A tyrosine on a surface loop was the most distinctive residue of the site, ringed in the starting complex by side chains from a nanobody. The target was an ester cyclase from Pseudomonas, or possibly one domain of it. All structures and effects on binding were computed, and none was measured.

Target sequence: MTDQHRTLIQEWADSWSTPSKQRFLEIFSSDCRYEDVAAGQLMRGKHELGDFFDLIREALPDFKVVSDLISLGEYGGTIQWHMTGTHRGELFGYPATAREIRVRGVCVIGIQGDEIVECTDYYDMKTFYCQLGFDSN

Starting nanobody: EVQLVESGGGLVQPGGSLRLSCAASGGTSGFNVFGWFRQAPGKEREFVAAIRLDLGITAYADSVKGRFTISADNSKNTAYLQMNSLKPEDTAVYYCAKLHRFRYSDWGQGTLVTVSS

Folding the sequences together gives this model.
């Protein structure tokens, strides 16, 4: 049971790191709840999550999420990660900068059976914007 | 359905200033990003500035950085573009746009800015 949870949590990172939308979506339940807290995006269900996946891959074609530490709990776990990518397309309304990102974060992952039912993704939006060359005003 | 109405365009001499406004009505989104774009005669529309209202994070095209300031009043659902030190190459129709989900899909009618002696 905990071995299955670790596998799903690791696959969350691995599937973000490839261009396969199908691989990414298949680990989630049909009514999953996915929140990118820093971006202010809440996706409900695979259709919306798939649109978000496409947004990220279009903006950051070389996007990678690297698992740094997985901590297991009774109903899922957390993953400390870092993401890398090159800003090649419009992202959240901002034009491409050609700048690279390297940002650390944590995702809280809820699991039911063999599927992810909830993801809440936290990262430092100020660091993200600063690396892209944007200002807080 | 979001409606965007620009105002504040006009004729100004080089070195002058103008302030554009974009009033938005209707619509909802997960977060509010306003963008200003411009289109000069014979050229493609280009990005000028954007602001994410809840965080105040701004971005500017290199050509306007230091001269233009984007701002917003979230309580009035209005975005502003303060344009200082205007140059003849700033002459364009200026459009405001609002992000819906992942793309700018709501656009205003445009307001003409002419910078000329």
């Amino acid at each position: 049971m905990t071995d299955q949870h670790r596998t799903l949590i690791q696959e969350w990172a691995d599937s973000w790191s490839t261009p396969s939308k199908q691989r990414f979506l298949e680990i989630f339940s049909s009514d999953c709840r996915y929140e990118d807290v820093a971006a202010g995006q809440l996706m409900r269900g695979k259709h919306e999550l798939g649109d978000f996946f496409d947004l990220i891959r279009e903006a950051l074609p070389d996007f990678k999420v690297v698992s740094d530490l997985i901590s297991l709990g009774e109903y899922g776990g957390t993953i400390q990660w870092h993401m890398t990518g090159t800003h090649r397309g419009e992202l959240f309304g901002y034009p491409a900068t050609a700048r690279e990102i390297r940002v650390r974060g944590v995702c809280v992952i809820g699991i039911q059976g063999d599927e992810i039912v909830e993801c809440t993704d936290y990262y430092d939006m100020k660091t993200f914007y600063c690396q892209l060359g944007f200002d807080s005003n | 359905e979001v409606q965007l109405v620009e105002s504040g365009g006009g004729l100004v001499q080089p070195g002058g200033s103008l302030r554009l406004s974009c009033a938005a009505s209707g619509g909802t989104s997960g977060f509010n990003v306003f963008g200003w774009f411009r289109q000069a005669p014979g050229k493609e529309r280009e990005f000028v500035a954007a602001i994410r209202l809840d965080l105040g994070i701004t971005a500017y095209a290199d050509s306007v950085k230091g001269r233009f300031t984007i701002s917003a009043d979230n309580s009035k659902n209005t975005a502003y573009l303060q344009m200082n030190s205007l140059k003849p190459e700033d002459t364009a129709v200026y459009y405001c746009a609002k992000l819906h989900r992942f793309r700018y899909s709501d656009w205003g009618q445009g307001t003409l800015v002419t910078v000329s002696s």

Numbering ran sequentially along each chain, without an antibody scheme. The tyrosine, Tyr94, lay in a target loop spanning Glu90 to Pro95. The site also took in a strand around Gln41, helical residues including Phe52, Leu55 and Tyr129, and the tail from Phe134 to Asn137. The binder's CDR1 faced the strand, CDR2 met Tyr94, Tyr129 and the tail, and CDR3 reached the target's Phe52, Leu55, Phe92 and Gly93. Each variant carried substitutions in the binder and was compared with the reference, the best design up to that point.

Swapping in Gly30→Arg, Phe31→Leu and Phe102→Trp gave a stronger predicted binder. In CDR1, Arg30 formed a salt bridge with the target's Glu35, while Leu31 kept the contact with Phe92 but let go of Gly40 and Gln41. In CDR3, Trp102 retained the target's Gln41, Phe52 and Leu55 and also reached Asp51 and Phe92, suggesting that the larger ring filled this mostly hydrophobic patch better. The binder's Arg101 gained a backbone hydrogen bond to Gln41. No substitution could be credited alone, and all three were carried forward.

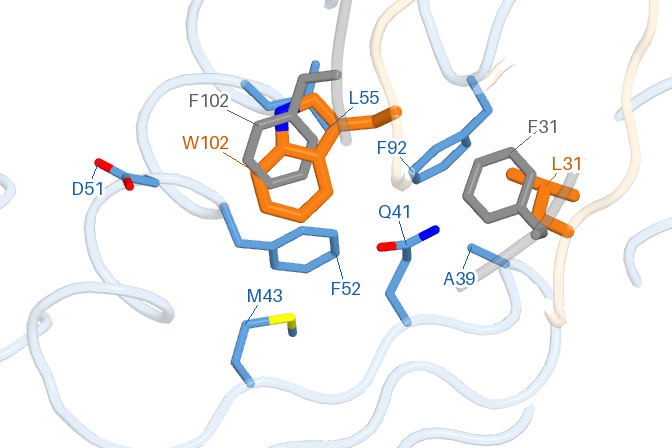
Phe102→Trp and Phe31→Leu near the target's Gln41, Phe52, Leu55 and Phe92, with old side chains gray, new ones orange and target residues blue. In every panel, a dashed line is a polar contact in that particular model; a bond that most other predictions lack is treated as absent in the text.

Given Arg52→Phe, Ile57→Leu and Thr58→Pro in CDR2, expected binding was greatly diminished. Arg52 had hydrogen-bonded to the target's Tyr94, Tyr129 and Ala38 backbone, whereas phenylalanine, which has no polar side-chain groups, only grazed the surface. Leu57 lost most of the isoleucine's packing. Proline, lacking a backbone NH, gave up the bond to the target's Asp135, although it formed one with Tyr129.

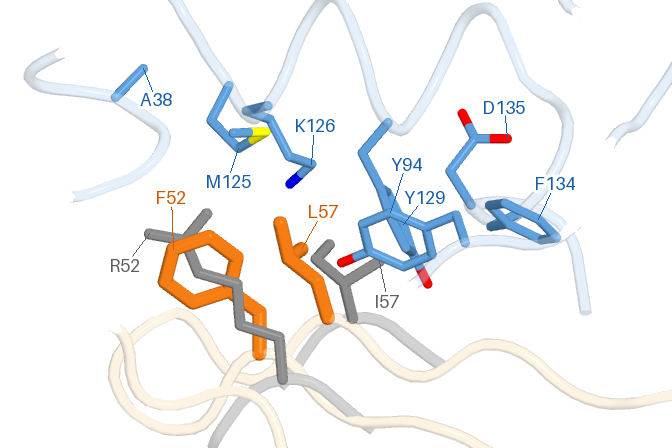
Ile57→Leu and Arg52→Phe with the target's Ala38, Tyr94, Tyr129 and Phe134.

Ile57→Leu alone was predicted to be strongly unfavorable. Isoleucine had made a backbone hydrogen bond to the target's Tyr94 and rested against Tyr94, Lys126, Tyr129, Phe134 and Ser136. Leucine kept only Tyr129 and Ser136, and CDR1 contacts also loosened. Since the two residues are isomers, shape was the likely cause: isoleucine branches at the β-carbon, next to the backbone, and leucine one carbon farther out.

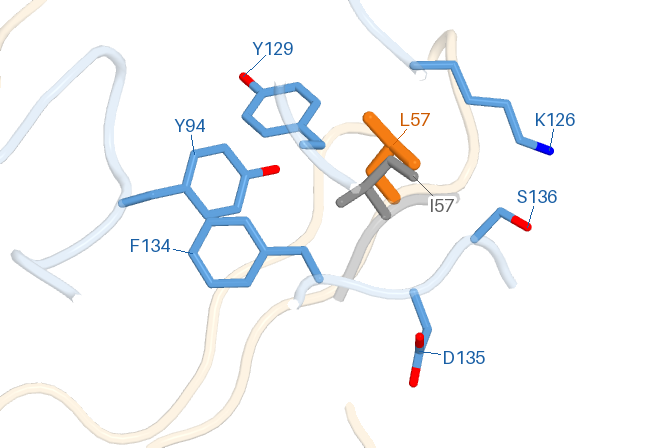
Ile57→Leu among the target's Tyr94, Lys126, Tyr129, Phe134 and Ser136.

For the variant with Leu31→Phe, Arg52→Asn and Trp102→Phe, expected binding was much weaker than the reference's. Asn52 preserved the backbone bond to the target's Tyr94 but was apparently too short to reach Ala38 and Tyr129. The other substitutions restored starting residues, with Phe31 touching the target's Ala39 instead of Phe92 and Phe102 losing Asp51. Their shares of the decline could not be separated.

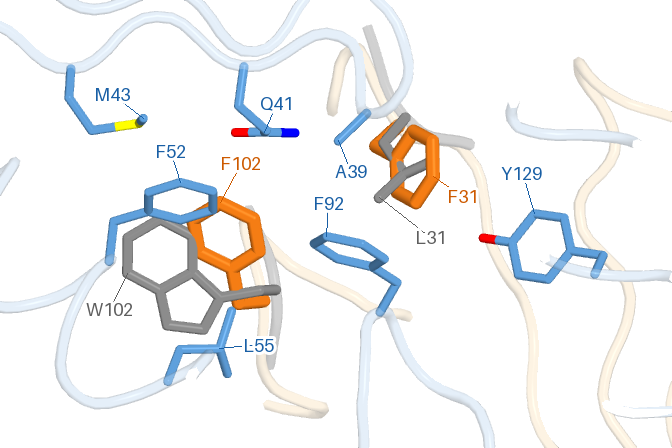
Trp102→Phe and Leu31→Phe beside the target's Ala39, Gln41, Phe52, Leu55 and Phe92.

Introducing Arg30→Tyr, Ala50→Ile and Arg101→Gly left a weaker predicted binder. Both arginines had paired with target carboxylates, Arg30 with Glu35 and Arg101 with Glu48, and neither neutral replacement could do so. Gly101 also lost the hydrogen bonds to the target's Gln41 and Leu42. Ile50 lay against Phe134 instead of Tyr94, and the whole binder shifted, so the loss could not be traced to one position.

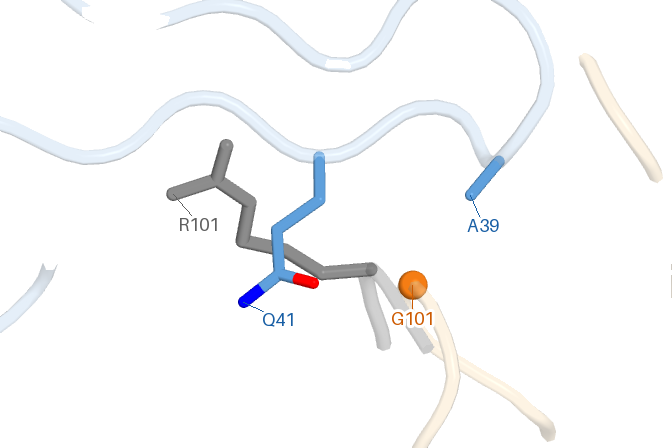
Arg101→Gly near the target's Ala39 and Gln41, with the old binder laid onto the new pose.

With Ile51→Met, Leu99→Ile and Tyr104→Val, modelled binding fell sharply. The variant could not be placed reliably, leaving only the old contacts to interpret. Ile51 had been marginal to the interface, but Leu99 had covered the target's Phe92 and Gly93, and Tyr104 had lain on Gly93 and hydrogen-bonded to its backbone. Valine offered neither a flat ring nor a hydroxyl in exchange.

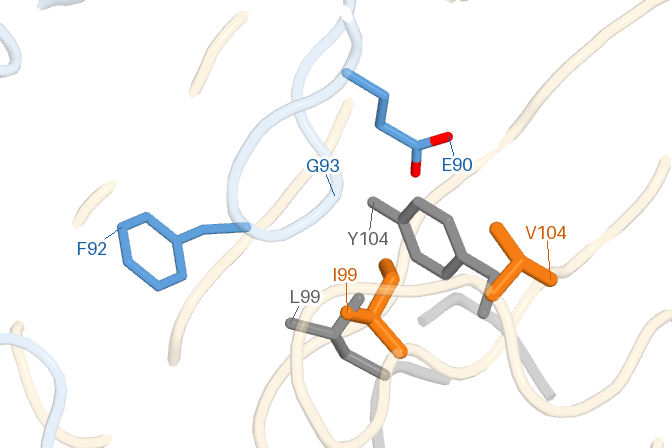
Leu99→Ile and Tyr104→Val at the target's Glu90, Phe92 and Gly93.

Ala50→Phe in CDR2 was computed to be highly unfavorable. The alanine methyl had sat directly against the target's Tyr94, whereas the phenyl ring met Gly93 instead. In CDR1, Arg30 lost its salt bridge with Glu35 and Leu31 its contact with Phe92. There was probably too little room beside Tyr94 for a ring, and accommodating one disturbed other parts of the interface.

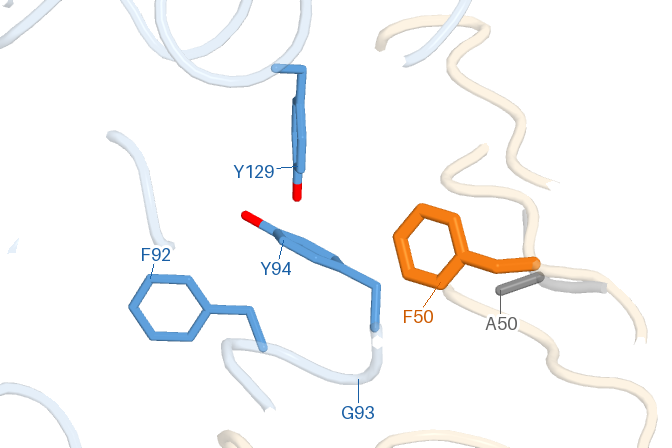
Ala50→Phe beside the target's Phe92, Gly93, Tyr94 and Tyr129.

The CDR3 variant with Leu99→Val, His100→Arg and Trp102→Tyr was expected to bind far more weakly than the reference. Val99 lost the target's Phe92 and barely reached Gly93, while position 100 made no steady contact with either side chain. Tyr102 kept most of the tryptophan's packing and added hydrogen bonds to the target's Asp36 and Phe92 backbone, but these evidently did not compensate.

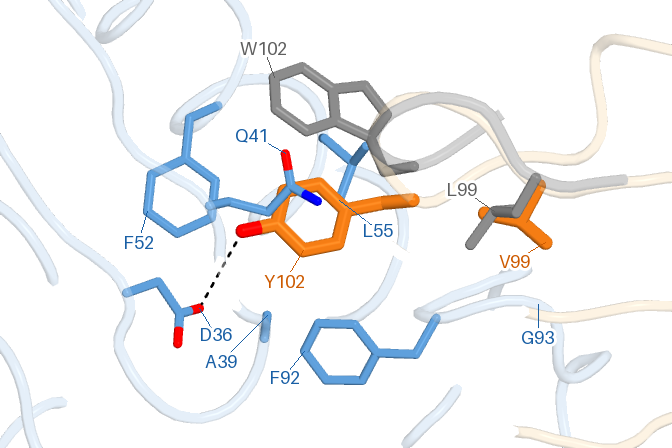
Trp102→Tyr and Leu99→Val with the target's Asp36, Gln41, Phe52, Phe92 and Gly93.

Swapping in Ile57→Val produced a stronger predicted binder. Valine kept the backbone bond to the target's Tyr94 and the packing on Tyr94, Tyr129 and Phe134, which, set beside the leucine result, suggested that β-branching suited this position. The contacts did not explain the gain itself: Lys126 and Ser136 were released, and the binder's Gly56 and Arg103 lost their links to Asn137 and Glu58, respectively. This variant became the reference.

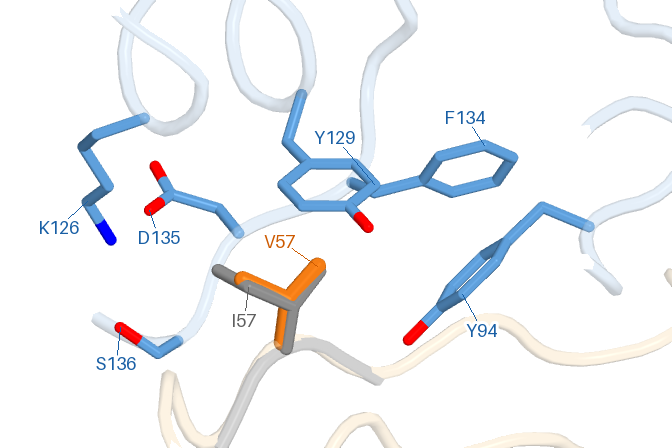
Ile57→Val among the target's Tyr94, Lys126, Tyr129, Phe134 and Ser136.

Given Leu99→Val, Trp102→Tyr and Ser105→Ala, predicted binding was markedly reduced. Val99 again fell short of the target's Phe92. This time Tyr102 made no hydrogen bonds and touched only the target's Gln41, Leu55 and Phe92, giving up Asp51 and Phe52. Position 105 had no steady contact before or after.

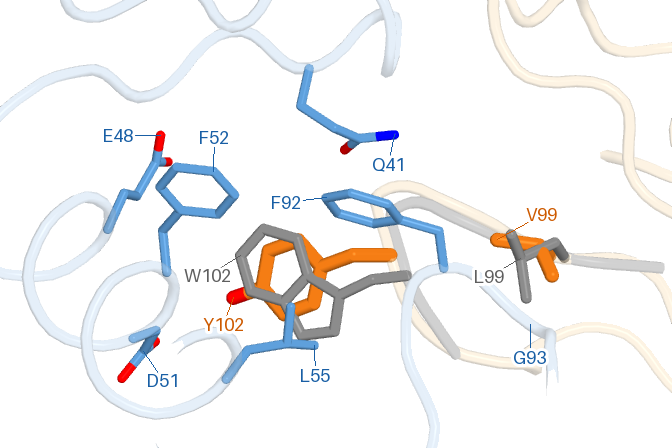
Trp102→Tyr and Leu99→Val near the target's Gln41, Asp51, Phe52, Phe92 and Gly93.

Leu99→Val by itself was strongly unfavorable in the prediction. Leucine had spanned the target's Phe92 and Gly93, while valine, one carbon shorter, only brushed Gly93. A nonpolar side chain thus seemed insufficient without leucine's reach and shape. This substitution could have accounted for both earlier results that included it, leaving the effect of Tyr102 unresolved.

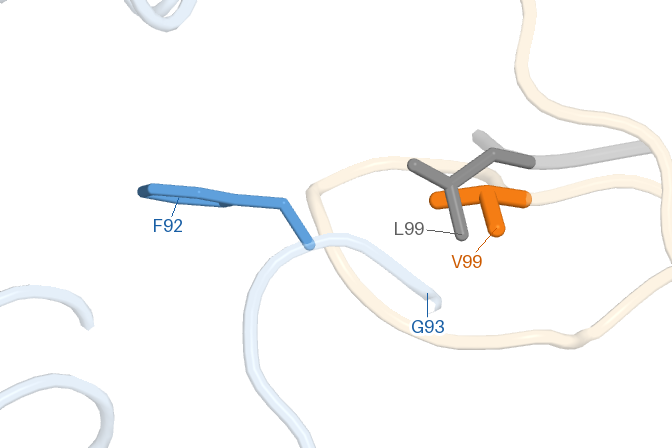
Leu99→Val opposite the target's Phe92 and Gly93.

For the variant with Leu31→Met, Arg52→Ile and Leu99→Tyr, expected binding was far below the reference's. No dependable binding geometry emerged. Both leucines had rested on the target's Phe92, and their replacements may have fitted it poorly. Isoleucine also could not supply the side-chain hydrogen bonds through which Arg52 had engaged the target around Ala38 and Tyr129.

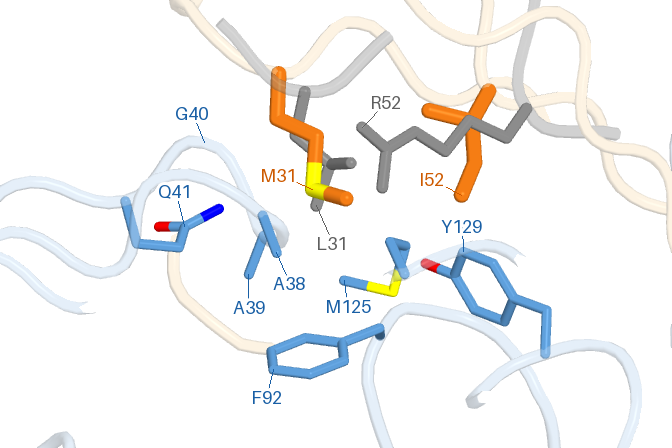
Arg52→Ile and Leu31→Met with the target's Ala38, Ala39, Phe92 and Tyr129.

Introducing Leu53→Val, Thr58→Leu and Ser105→Ala made the binder stronger in the model. Thr58 had been only loosely in touch with the target in the reference, whereas Leu58 formed a backbone-to-backbone hydrogen bond with Asp135 and lay against Asn137. The binder's Gly56 regained its bond to Asn137, Arg103 recovered its salt bridge with Glu58, and the binder's Leu55 reached Lys126. Better seating of CDR2 along the tail was a plausible cause, although positions 53 and 105, which made no steady contact, could have acted indirectly. All three substitutions were carried forward.

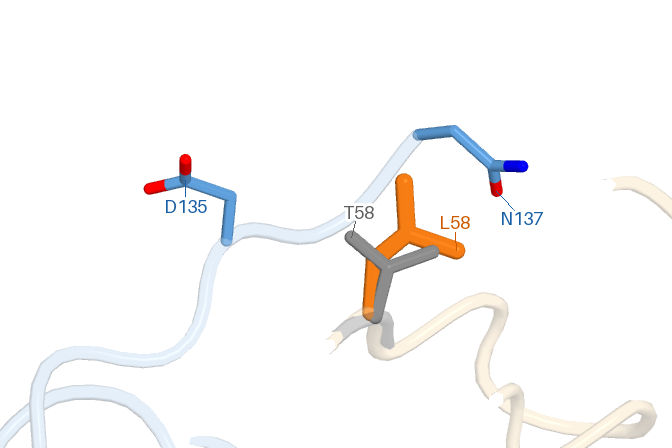
Thr58→Leu alongside the target's Asp135 and Asn137.

With Ile51→Val, Leu58→Ile and Leu99→Arg, predicted binding dropped steeply. The complex was too uncertain for new contacts to be read. Arginine brought a charge to a position that had faced the target's nonpolar Phe92 and Gly93, a likely mismatch. Ile58 may also have disturbed the backbone pairing with Asp135, while Ile51 had contributed little direct contact.

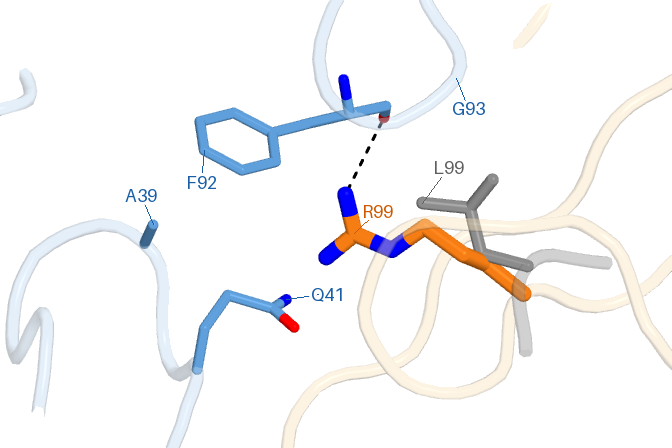
Leu99→Arg near the target's Ala39, Gln41, Phe92 and Gly93.

Tyr104→Arg in CDR3 was predicted to be severely unfavorable. Tyrosine had lain across the target's Glu90 and Gly93 and hydrogen-bonded to the Gly93 backbone. Arginine might in principle have paired with Glu90, but the variant found no reliable position on the target. Glycine leaves its backbone exposed, and a flat, rigid ring probably covered it better than a flexible, charged chain.

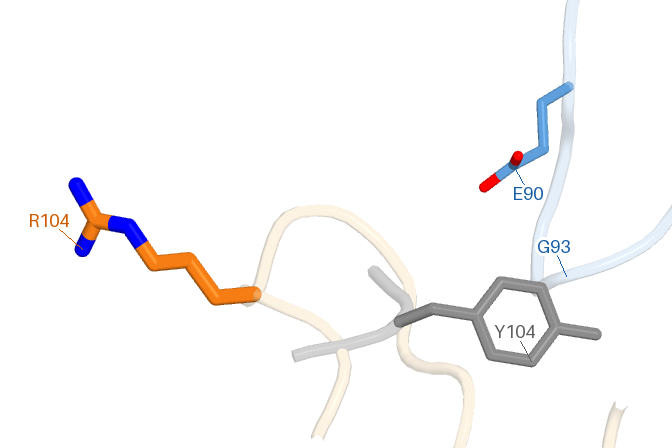
Tyr104→Arg beside the target's Glu90 and Gly93, with the variant laid onto the earlier design's pose.

The variant with Ala59→Tyr, Arg101→Ala and Tyr104→Phe was expected to bind much more weakly than the reference. Its placement was again uncertain. Ala59 had fitted against the target's Tyr94 and Phe134, where tyrosine may have been too bulky. Ala101 removed the charge that had paired with Glu48, and Phe104 kept the ring but lacked the hydroxyl. Any of these changes could have contributed.

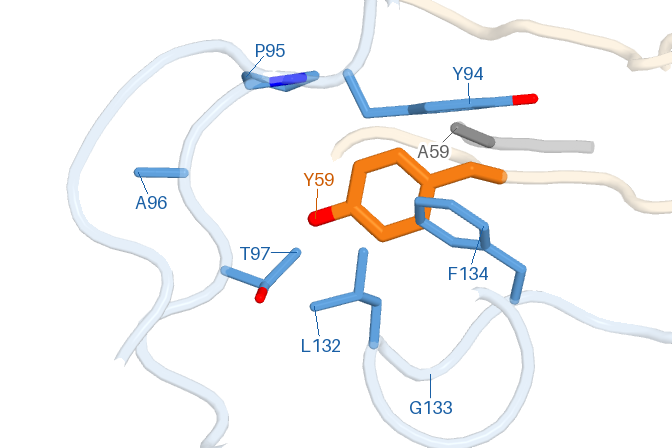
Ala59→Tyr near the target's Tyr94, Pro95 and Phe134.

Swapping in Arg52→Trp, Leu55→Phe and Tyr104→Glu left a far weaker predicted binder. No trustworthy complex was obtained. Tryptophan was unlikely to reproduce the hydrogen bonds of Arg52, and phenylalanine added bulk where the binder's Leu55 had met the target's Met125, Lys126 and Tyr129. Glu104 replaced the ring with a negative charge close to the target's Glu90, plausibly causing repulsion.

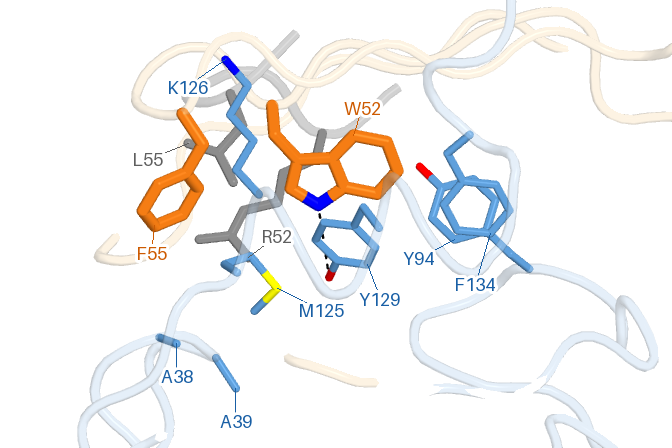
Arg52→Trp and Leu55→Phe with the target's Ala38, Tyr94, Met125, Lys126 and Tyr129.

The best design overall combined Gly30→Arg, Phe31→Leu, Leu53→Val, Ile57→Val, Thr58→Leu, Phe102→Trp and Ser105→Ala. Its interface was modelled with confidence, and its predicted binding was far better than that of the starting nanobody.

Final nanobody: EVQLVESGGGLVQPGGSLRLSCAASGGTSRLNVFGWFRQAPGKEREFVAAIRVDLGVLAYADSVKGRFTISADNSKNTAYLQMNSLKPEDTAVYYCAKLHRWRYADWGQGTLVTVSS

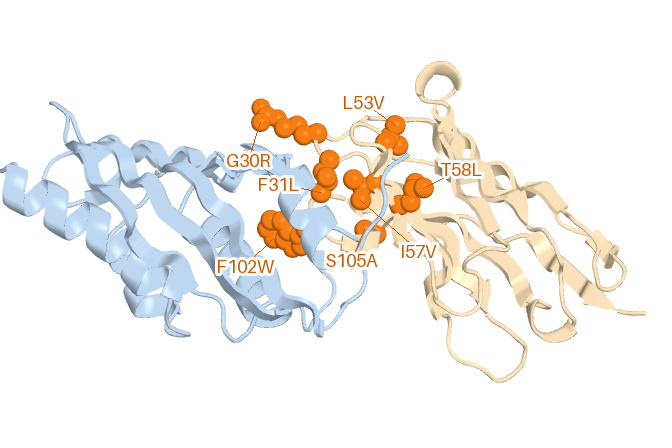
The whole final complex, with the target pale blue, the binder pale orange and side chains that differ from the start shown as orange spheres.

The predictions favored a close fit around the target's Phe92–Tyr94 loop. Single substitutions gave the clearest evidence: binder position 50 preferred a small side chain against Tyr94, position 57 a β-branched one, with valine ahead of isoleucine, position 99 leucine over valine against Phe92 and Gly93, and position 104 tyrosine over arginine on Gly93.

Less certainly, because they changed only in combination, the predictions favored the binder's Arg52 for hydrogen bonding at Ala38 and Tyr129, Trp102 for the patch formed by the target's Phe52, Leu55 and Phe92, and leucines at binder positions 31 and 58. The best design also kept a small Ala59, paired its CDR2 backbone with the target's tail, and set Arg30, Arg101 and Arg103 against the target's Glu35, Glu48 and Glu58, respectively. The predictions argued against added bulk beside Tyr94, leucine at 57, a shorter side chain at 99, a charge in place of Tyr104 and, more tentatively, removal of the arginines at 30, 52 and 101.